# Editing a nanobody against a pyridoxamine 5'-phosphate oxidase family protein

Target, a pyridoxamine 5'-phosphate oxidase family protein from Nitrososphaerota: MIQYLIDSDIPIRLACLSTSDWPAVVSLWYVYRGEKFYCATQNTAKIVKYLRCSPKCGFEIAGDRFPYRGIRGYGKASILKDKGEDILRLLVQKYFKGKETSRLYKLLLSEKHLQDEVAIEVAPVSMFEWDYKERMSDSV

Starting binder, a nanobody numbered sequentially along its chain: QVQLVESGGGLVQAGGSLRLSCAASGSISSGGNVGWYRQAPGKQRELVAAIIPFASDAYADSVKGRFTLSRDNAKNTVYLQMNSLKPEDTAVYYCNVEDGEEYWGQGTQVTVSS

The two are predicted to dock like this:
Amino acid sequence: MIQYLIDSDIPIRLACLSTSDWPAVVSLWYVYRGEKFYCATQNTAKIVKYLRCSPKCGFEIAGDRFPYRGIRGYGKASILKDKGEDILRLLVQKYFKGKETSRLYKLLLSEKHLQDEVAIEVAPVSMFEWDYKERMSDSV
Amino acid sequence: QVQLVESGGGLVQAGGSLRLSCAASGSISSGGNVGWYRQAPGKQRELVAAIIPFASDAYADSVKGRFTLSRDNAKNTVYLQMNSLKPEDTAVYYCNVEDGEEYWGQGTQVTVSS
Repeated sequence: MIQYLIDSDIPIRLACLSTSDWPAVVSLWYVYRGEKFYCATQNTAKIVKYLRCSPKCGFEIAGDRFPYRGIRGYGKASILKDKGEDILRLLVQKYFKGKETSRLYKLLLSEKHLQDEVAIEVAPVSMFEWDYKERMSDSV
Repeated sequence: QVQLVESGGGLVQAGGSLRLSCAASGSISSGGNVGWYRQAPGKQRELVAAIIPFASDAYADSVKGRFTLSRDNAKNTVYLQMNSLKPEDTAVYYCNVEDGEEYWGQGTQVTVSS
């Protein structure tokens, strides 16, 4: 489970409450370190506003190929204004896989982008592995 | 094979707005990157806005706060809303998709008069 989280290219899906109490879901790059998930985004993003108002969130990391499986849970989010650049650099390394000369990589690391980048830290309260194949076997 | 079709360019007064569209024909992976580039006469083509799946949308410093990306996945189309346009935004705008392969549209002219 832990090695899967470290090595996975699958994004995390975060579920949270909007400011109008609607369930919102966003897919983000993540790194798993120190038993927490870290994402990065712009301070002006709606998800940042939502998590500041209501830090309880759900999450899932799951592939889209049969048999379906993943990691699911819930936890609490914190917005870390001083960690945005550091986390973004880790995310770029993970998801660009060493393409540091990419025009997209350079755009993400532009001065104005970095000034507004914040980290989302999710501390899991509950987390478990699920497997759709096992559920289907139980229902036969 | 992906083909890209830009539309929405034209002539506009300074301070005005335009919305560019990039419609893709054919399958692209949900992990594909979409970029908007521009090239003014005598200048190099520059990346001005990008959708990077599962990251934040990113903008060149010269357009951040004025340009906004949006998506319509059902139509397989990306939009670039350009507000507070300036004469220096005058260029041919190109859509680019990176999805294992690199694809370019033919471009759409944007002209901002002073």

Every structure and every verdict on binding below comes from computer prediction, not from a measurement.

## S56R + Y59F

Assuming the binder acquires S56R + Y59F, the complex with the target is predicted to be less stable, by a plain margin, so the starting design remains the running best. Both residues sit in CDR2. The binder's Ser56 hydrogen-bonds to the target's His113; Arg56 keeps that bond, packs on Gln42 and His113, and adds a salt bridge with Glu117. Tyr59 only grazes Leu107 and Ser110, whereas Phe59 makes a backbone hydrogen bond to His113. Meanwhile, the binder's Asp61 loses its hydrogen bond to the backbone of Lys112, and Lys64 loses its bond to Gln42. The long, charged arginine may gain its contacts at its neighbors' expense, but two edits came together here.

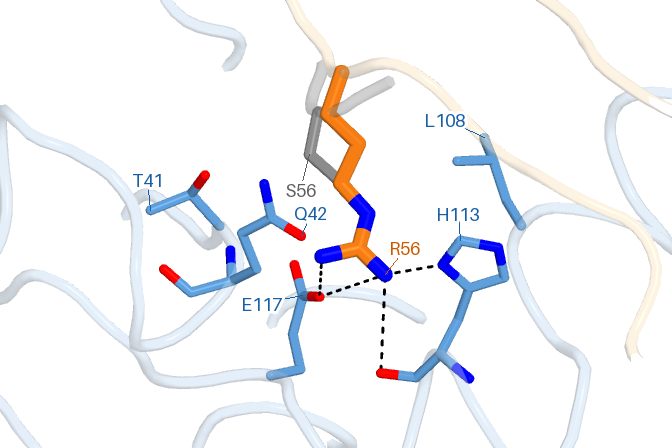
S56R near target residues Thr41, Gln42, Leu108, His113 and Glu117, with the old side chain in gray, the new one in orange and the target in blue. Here and below, any dashes link polar atoms that lie close in one sampled model; the discussion ignores those that don't recur across predictions.

## A58L

A58L likely disfavors complex formation, again by a plain margin in the prediction, and is not kept. Ala58, in CDR2, packs on the target's Leu107 and Leu108. Leu58 keeps both contacts and adds His113. Elsewhere, the binder's Leu47 no longer packs on Arg103 or Leu104, and Ser56 exchanges its hydrogen bond to His113 for one to Glu117. A plausible reading is that the larger side chain, though suitably greasy, takes more room than this spot offers.

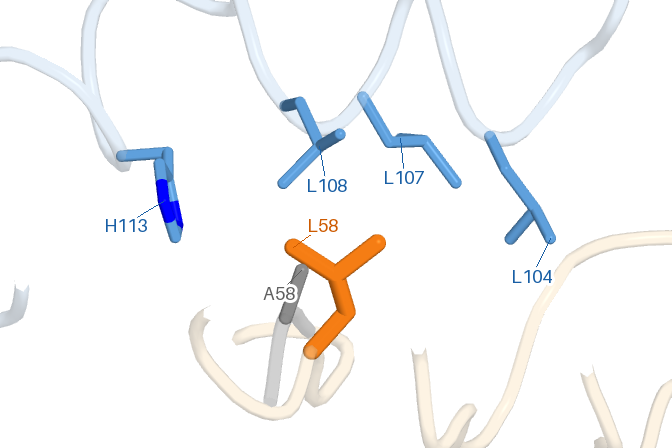
A58L beside target residues Leu104, Leu107, Leu108 and His113.

## F54Y

With F54Y in place, the binder is predicted to outperform the running best in binding the target, plainly though not hugely, and the edit is carried forward. Phe54, in CDR2, packs on the target's Pro11, Ser27, Leu28 and Trp29, and its backbone hydrogen-bonds with that of Trp29. Tyr54 does all of this too. The listed contacts therefore don't explain the gain. What changes is one hydroxyl, which keeps the aromatic ring and adds some polarity.

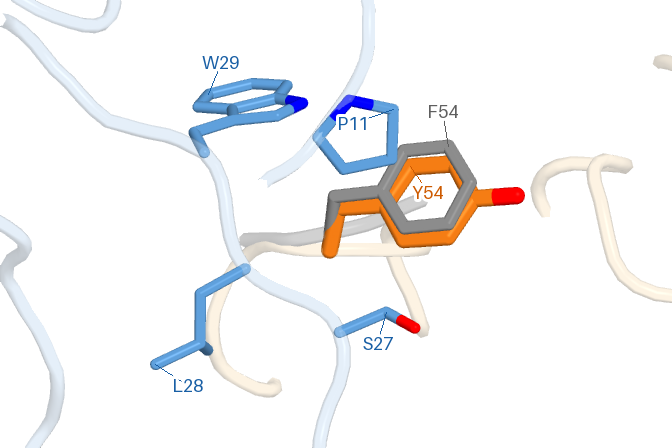
F54Y against target residues Pro11, Ser27, Leu28 and Trp29.

## N33Y

Assessed with N33Y, the binder is predicted to underperform the running best by a large margin, so asparagine stays. Asn33, in CDR1, packs on the target's Leu104, and so does Tyr33, but the whole binder shifts in the model. Leu47 loses Arg103 and Leu104, and Tyr54 loses its backbone bond with Trp29. New contacts appear (Ile52 with Leu107, Pro53 with Leu104, an Asp61 salt bridge with Lys112) without making up the difference. Tyrosine's bulk probably forces the shift.

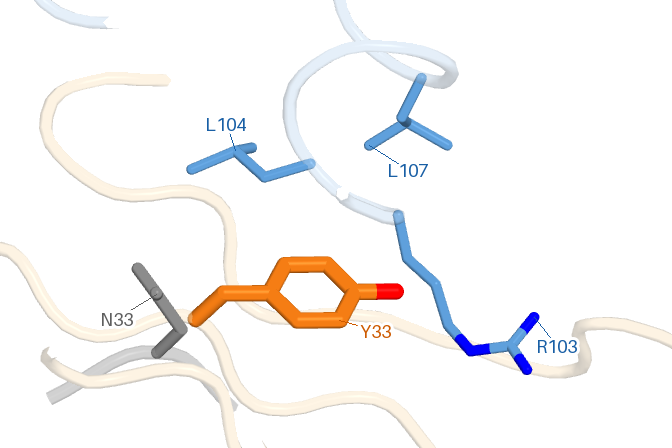
N33Y near target residues Arg103, Leu104 and Leu107.

## Y54G + D57S

The Y54G + D57S pair is predicted to compromise affinity for the target severely, and the running best stands. Tyr54 holds the contacts with Pro11, Ser27, Leu28 and Trp29; Asp57, also in CDR2, only brushes Gln42 and His113. With both changed, the model finds no binding arrangement it can trust, so there are no new contacts to interpret. Glycine removes a whole aromatic side chain, the likelier source of trouble, though this variant alone cannot show that.

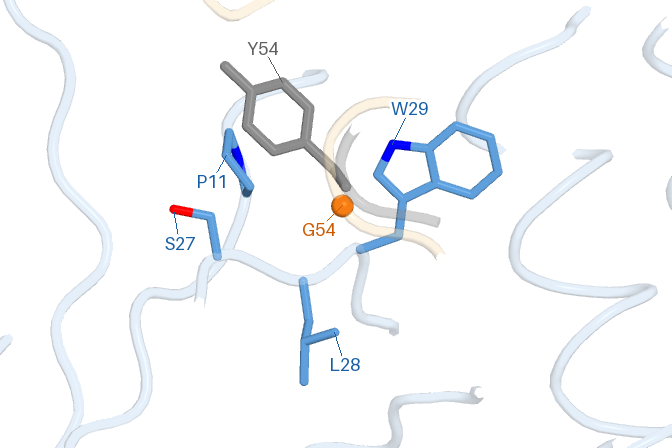
Y54G, from the double variant, near target residues Pro11, Ser27, Leu28 and Trp29.

## Y54I + S56H

Assuming the binder acquires Y54I + S56H, the complex with the target is predicted to be far less stable, and neither edit is kept. Before the change, Tyr54 packs around Trp29 and Ser56 hydrogen-bonds to His113. Afterward, the predicted placement is too uncertain to read. Isoleucine is greasy but not aromatic, and histidine is bulkier than serine; either change could matter, and nothing here separates them.

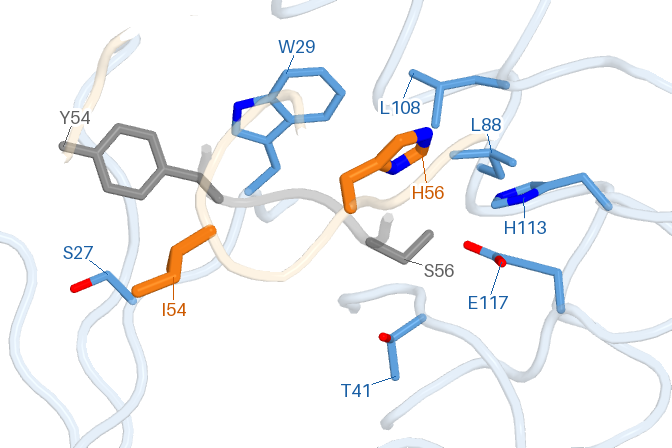
Y54I + S56H laid onto the earlier design's pose, near target residues Ser27, Trp29, Thr41, Leu88, Leu108, His113 and Glu117.

## Y54F + S56I

Y54F + S56I likely disfavors complex formation, and the predicted loss is large; the running best is unchanged. Phe54 simply restores the starting residue, which packs on the same four target residues as Tyr54 when Ser56 is present. Ile56 replaces a small polar side chain that hydrogen-bonds to His113 with a larger, greasy one. No dependable complex emerges. Since Phe54 beside Ser56 is predicted to be only plainly weaker than the running best, suspicion falls on Ile56, alone or in combination.

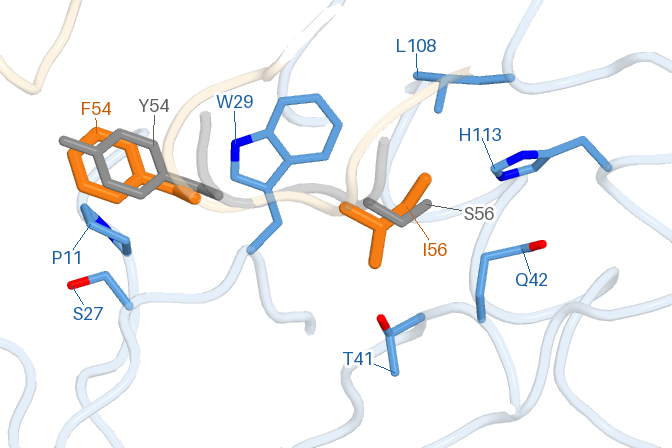
Y54F + S56I near target residues Pro11, Ser27, Trp29, Thr41, Gln42, Leu108 and His113.

## Y54G

Carrying Y54G as its only edit, the binder is predicted to underperform the running best in binding the target by a large margin, and tyrosine is retained. The packing of Tyr54 on Pro11, Ser27, Leu28 and Trp29 has no counterpart, because the model again cannot place the binder with confidence. This variant isolates the glycine: losing the side chain at position 54 is enough for the collapse, probably because nothing is left to cover Trp29 and its neighbors.

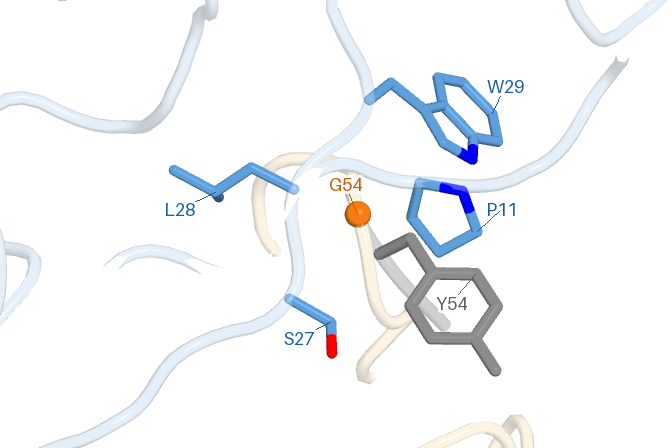
Y54G as a single edit, near target residues Pro11, Ser27, Leu28 and Trp29.

## A50P + A55G

Assessed with A50P + A55G, the binder is predicted to fall far behind the running best, and both alanines stay. Both lie in CDR2: Ala50 only skims the target's Leu104 and Leu107, while Ala55 packs on Trp29. The variant yields no trustworthy pose. Proline stiffens a backbone and glycine loosens one, so a disturbed loop is a reasonable guess, but the two effects cannot be told apart.

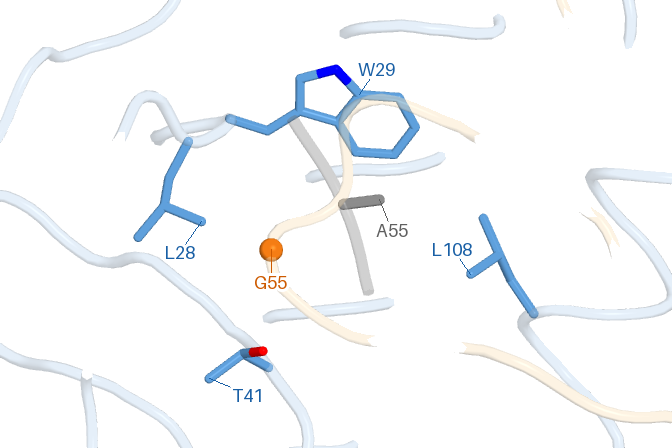
A55G, from the double variant, laid onto the earlier design's pose near target residues Leu28, Trp29, Thr41 and Leu108.

## Y54K

The Y54K mutation is predicted to compromise affinity for the target by a large margin, so Tyr54 remains. Lysine is long enough to reach outward, yet the prediction offers no reliable docking in which it replaces the tyrosine's contacts with Pro11, Ser27, Leu28 and Trp29. The likely reason is chemical: a flexible, charged chain is a poor substitute for an aromatic ring beside a tryptophan.

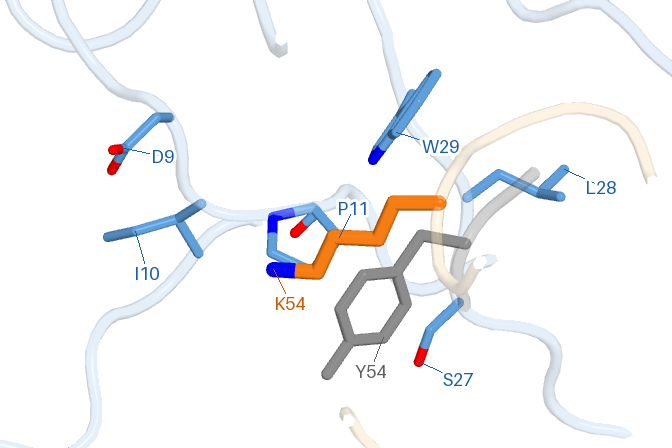
Y54K laid onto the earlier design's pose, near target residues Asp9, Ile10, Pro11, Ser27, Leu28 and Trp29.

## Y59F

Assuming the binder acquires Y59F, the complex with the target is predicted to be plainly more stable, and Phe59 joins the running best. Tyr59 lies at the edge of the interface, lightly touching Leu107 and Ser110, and Phe59 touches the same two residues just as lightly. The contacts leave the gain unexplained; losing a hydroxyl near a leucine may help a little. The result also makes S56R the likelier culprit in the earlier S56R + Y59F variant, although position 54 held phenylalanine then.

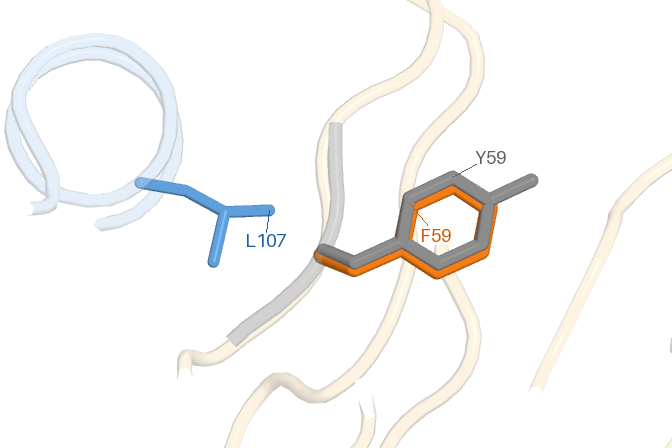
Y59F beside target residue Leu107.

## Y54D + S56G

Y54D + S56G likely disfavors complex formation, with a large predicted loss, and is set aside. In the running best, Tyr54 still packs around Trp29, while Ser56 makes only light contact with Thr41, Gln42, Leu108, His113 and Glu117. The variant has no credible pose. Aspartate brings a negative charge and no ring to a largely greasy patch, a probable handicap, but glycine at 56 may contribute.

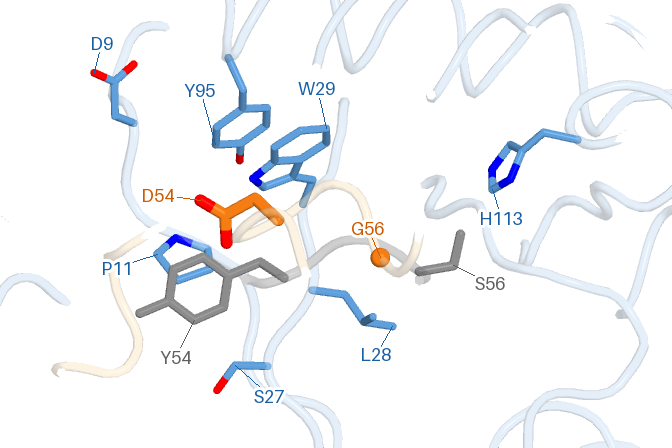
Y54D + S56G laid onto the earlier design's pose, near target residues Asp9, Pro11, Ser27, Leu28, Trp29, Tyr95 and His113.

## Y54G beside Phe59

Tested again now that Phe59 is present, Y54G leaves the binder predicted to underperform the running best by a large margin, and it is rejected. Tyr54 has the same partners as before, Pro11, Ser27, Leu28 and Trp29, and without its side chain the predicted complex once more becomes unreliable. The edit at 59 evidently doesn't compensate for the missing ring.

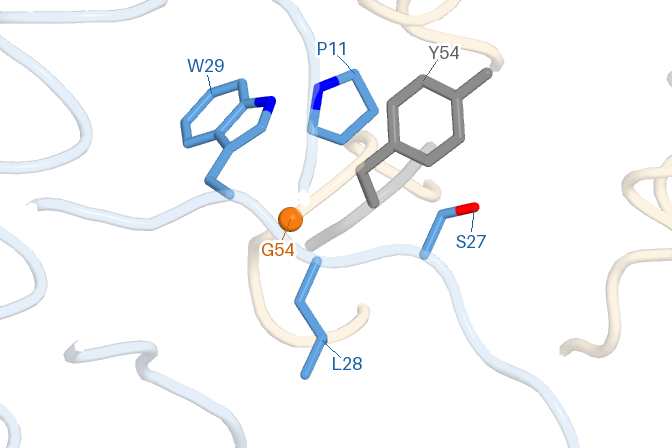
Y54G in the Phe59 background, near target residues Pro11, Ser27, Leu28 and Trp29.

## A55L + D57N

Assessed with A55L + D57N, the binder is predicted to outperform the running best plainly, and both edits are carried forward. Ala55 packs on Trp29 alone; Leu55 packs on Trp29, Leu88 and Leu108, and its backbone hydrogen-bonds to Thr41. Asp57 grazes His113, and Asn57 grazes Gln42 as well. One contact disappears: Ile52 no longer packs on Trp29. The new greasy contacts of Leu55 are the most visible change and suit a leucine-rich surface, but the share due to Asn57 is unknown.

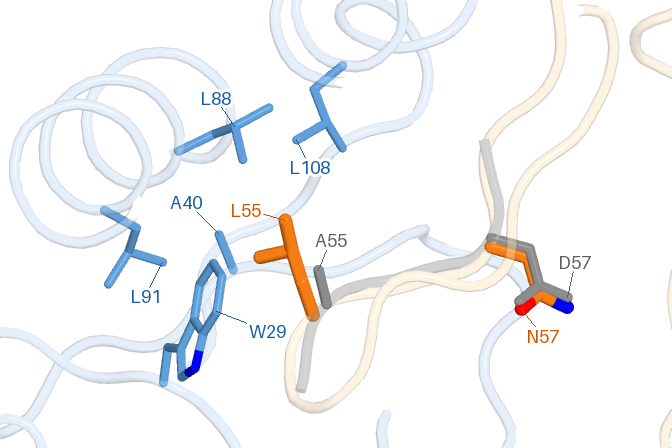
A55L + D57N near target residues Trp29, Ala40, Leu88, Leu91 and Leu108.

## I52L

The I52L mutation is predicted to compromise affinity for the target plainly, so isoleucine stays. Ile52, in CDR2, packs on Leu104 and Leu108, and Leu52 does the same. The differences lie next door: Ser56 now packs on Gln42, while Leu55 loses its backbone bond to Thr41. The two side chains match in size and greasiness, so their different shapes are the likely cause.

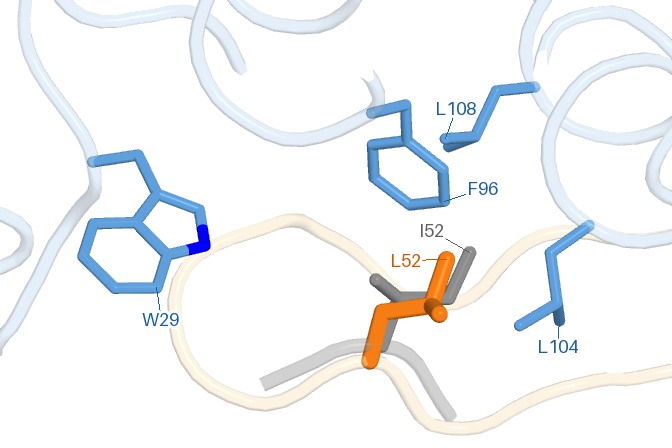
I52L near target residues Trp29, Phe96, Leu104 and Leu108.

## G32A

Assuming the binder acquires G32A, the complex with the target is predicted to be about as stable as before, and the running best is left unchanged. Gly32 is in CDR1 but has no steady contact with the target, and neither does Ala32. A methyl group added away from the interface would be expected to matter little.

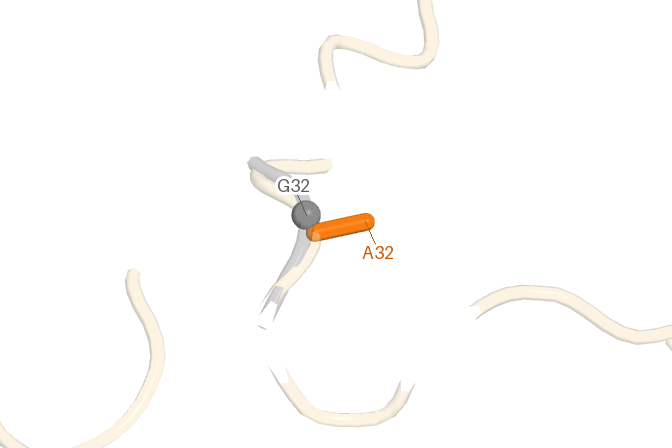
G32A, with no target residue close enough to be drawn.

## E101G

E101G likely leaves complex formation unaffected, according to the prediction, and glutamate is kept. Glu101 sits in CDR3 without a steady target contact, and Gly101 has none either. Removing this charge seems to cost nothing because it isn't engaged with the target.

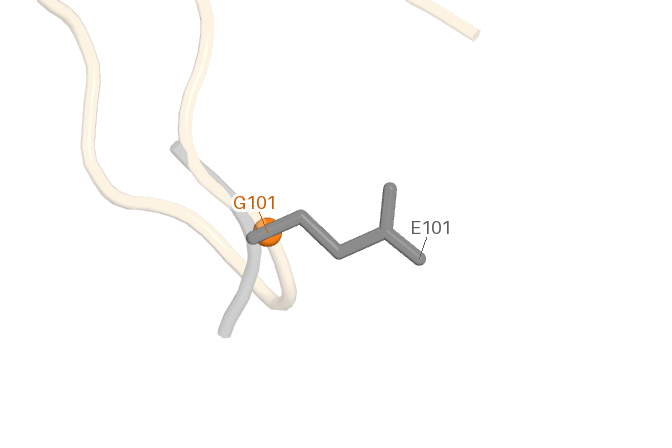
E101G, with no target residue close enough to be drawn.

## S56V

Carrying S56V, the binder is predicted to underperform the running best in binding the target by a large margin, and serine remains. Ser56 only lightly touches Thr41, Gln42, Leu108 and His113. Val56 packs on Gln42 and His113, and Ile52 gains Phe96, but Leu55 loses both Trp29 and its backbone bond to Thr41, and Asp61 loses its bond to Ser110. The bulkier, greasy valine probably disturbs better contacts nearby.

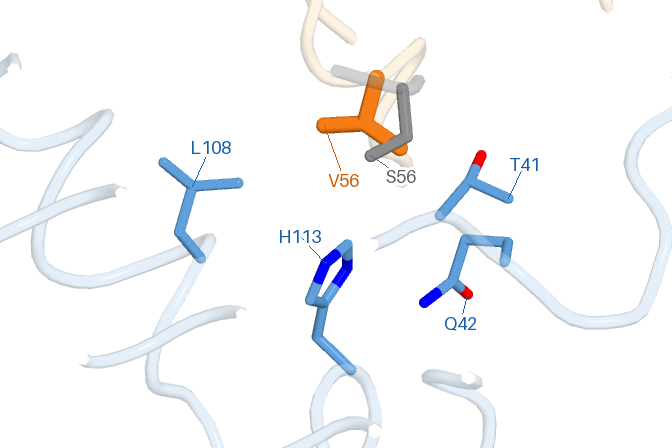
S56V near target residues Thr41, Gln42, Leu108 and His113.

## The final design

The overall best carries F54Y + Y59F + A55L + D57N and is predicted to bind far better than the starting design.

Final binder: QVQLVESGGGLVQAGGSLRLSCAASGSISSGGNVGWYRQAPGKQRELVAAIIPYLSNAFADSVKGRFTLSRDNAKNTVYLQMNSLKPEDTAVYYCNVEDGEEYWGQGTQVTVSS

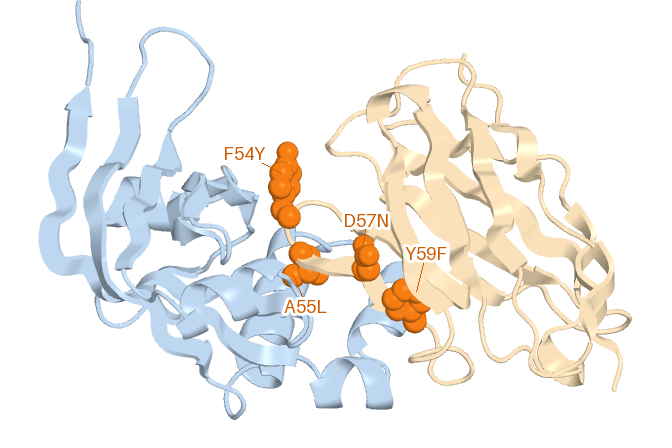
The whole final complex, with the target in pale blue, the binder in pale orange and the side chains that differ from the start as orange spheres.

## What this target wants from a binder

The predictions favor a CDR2 that covers the target's Trp29 and the leucines beside it. Position 54 is the anchor and wants an aromatic side chain: tyrosine is favored over phenylalanine, while glycine and lysine each fail alone. Isoleucine and aspartate also fail there, though only alongside changes at 56.

Position 55 appears to welcome leucine, which reaches Trp29, Leu88 and Leu108, with the caveat that D57N came with it. Position 52 favors isoleucine over leucine. Position 58 favors small alanine, and position 59 favors phenylalanine over tyrosine.

Position 56 is best left as serine. Valine fails alone; arginine, histidine, isoleucine and glycine appear only in losing pairs. At position 33, asparagine is favored over bulky tyrosine.

Around this core, the framework residues Asp61 and Lys64 supply polar contacts to Ser110, Lys112, Gln42 and Asp116, and are worth preserving, though neither was varied. The main things to avoid are an empty or charged position 54 and added bulk at 33, 56 or 58. A new contact is no guarantee of improvement: several variants gain one and are still predicted to bind less well, often as neighboring contacts disappear.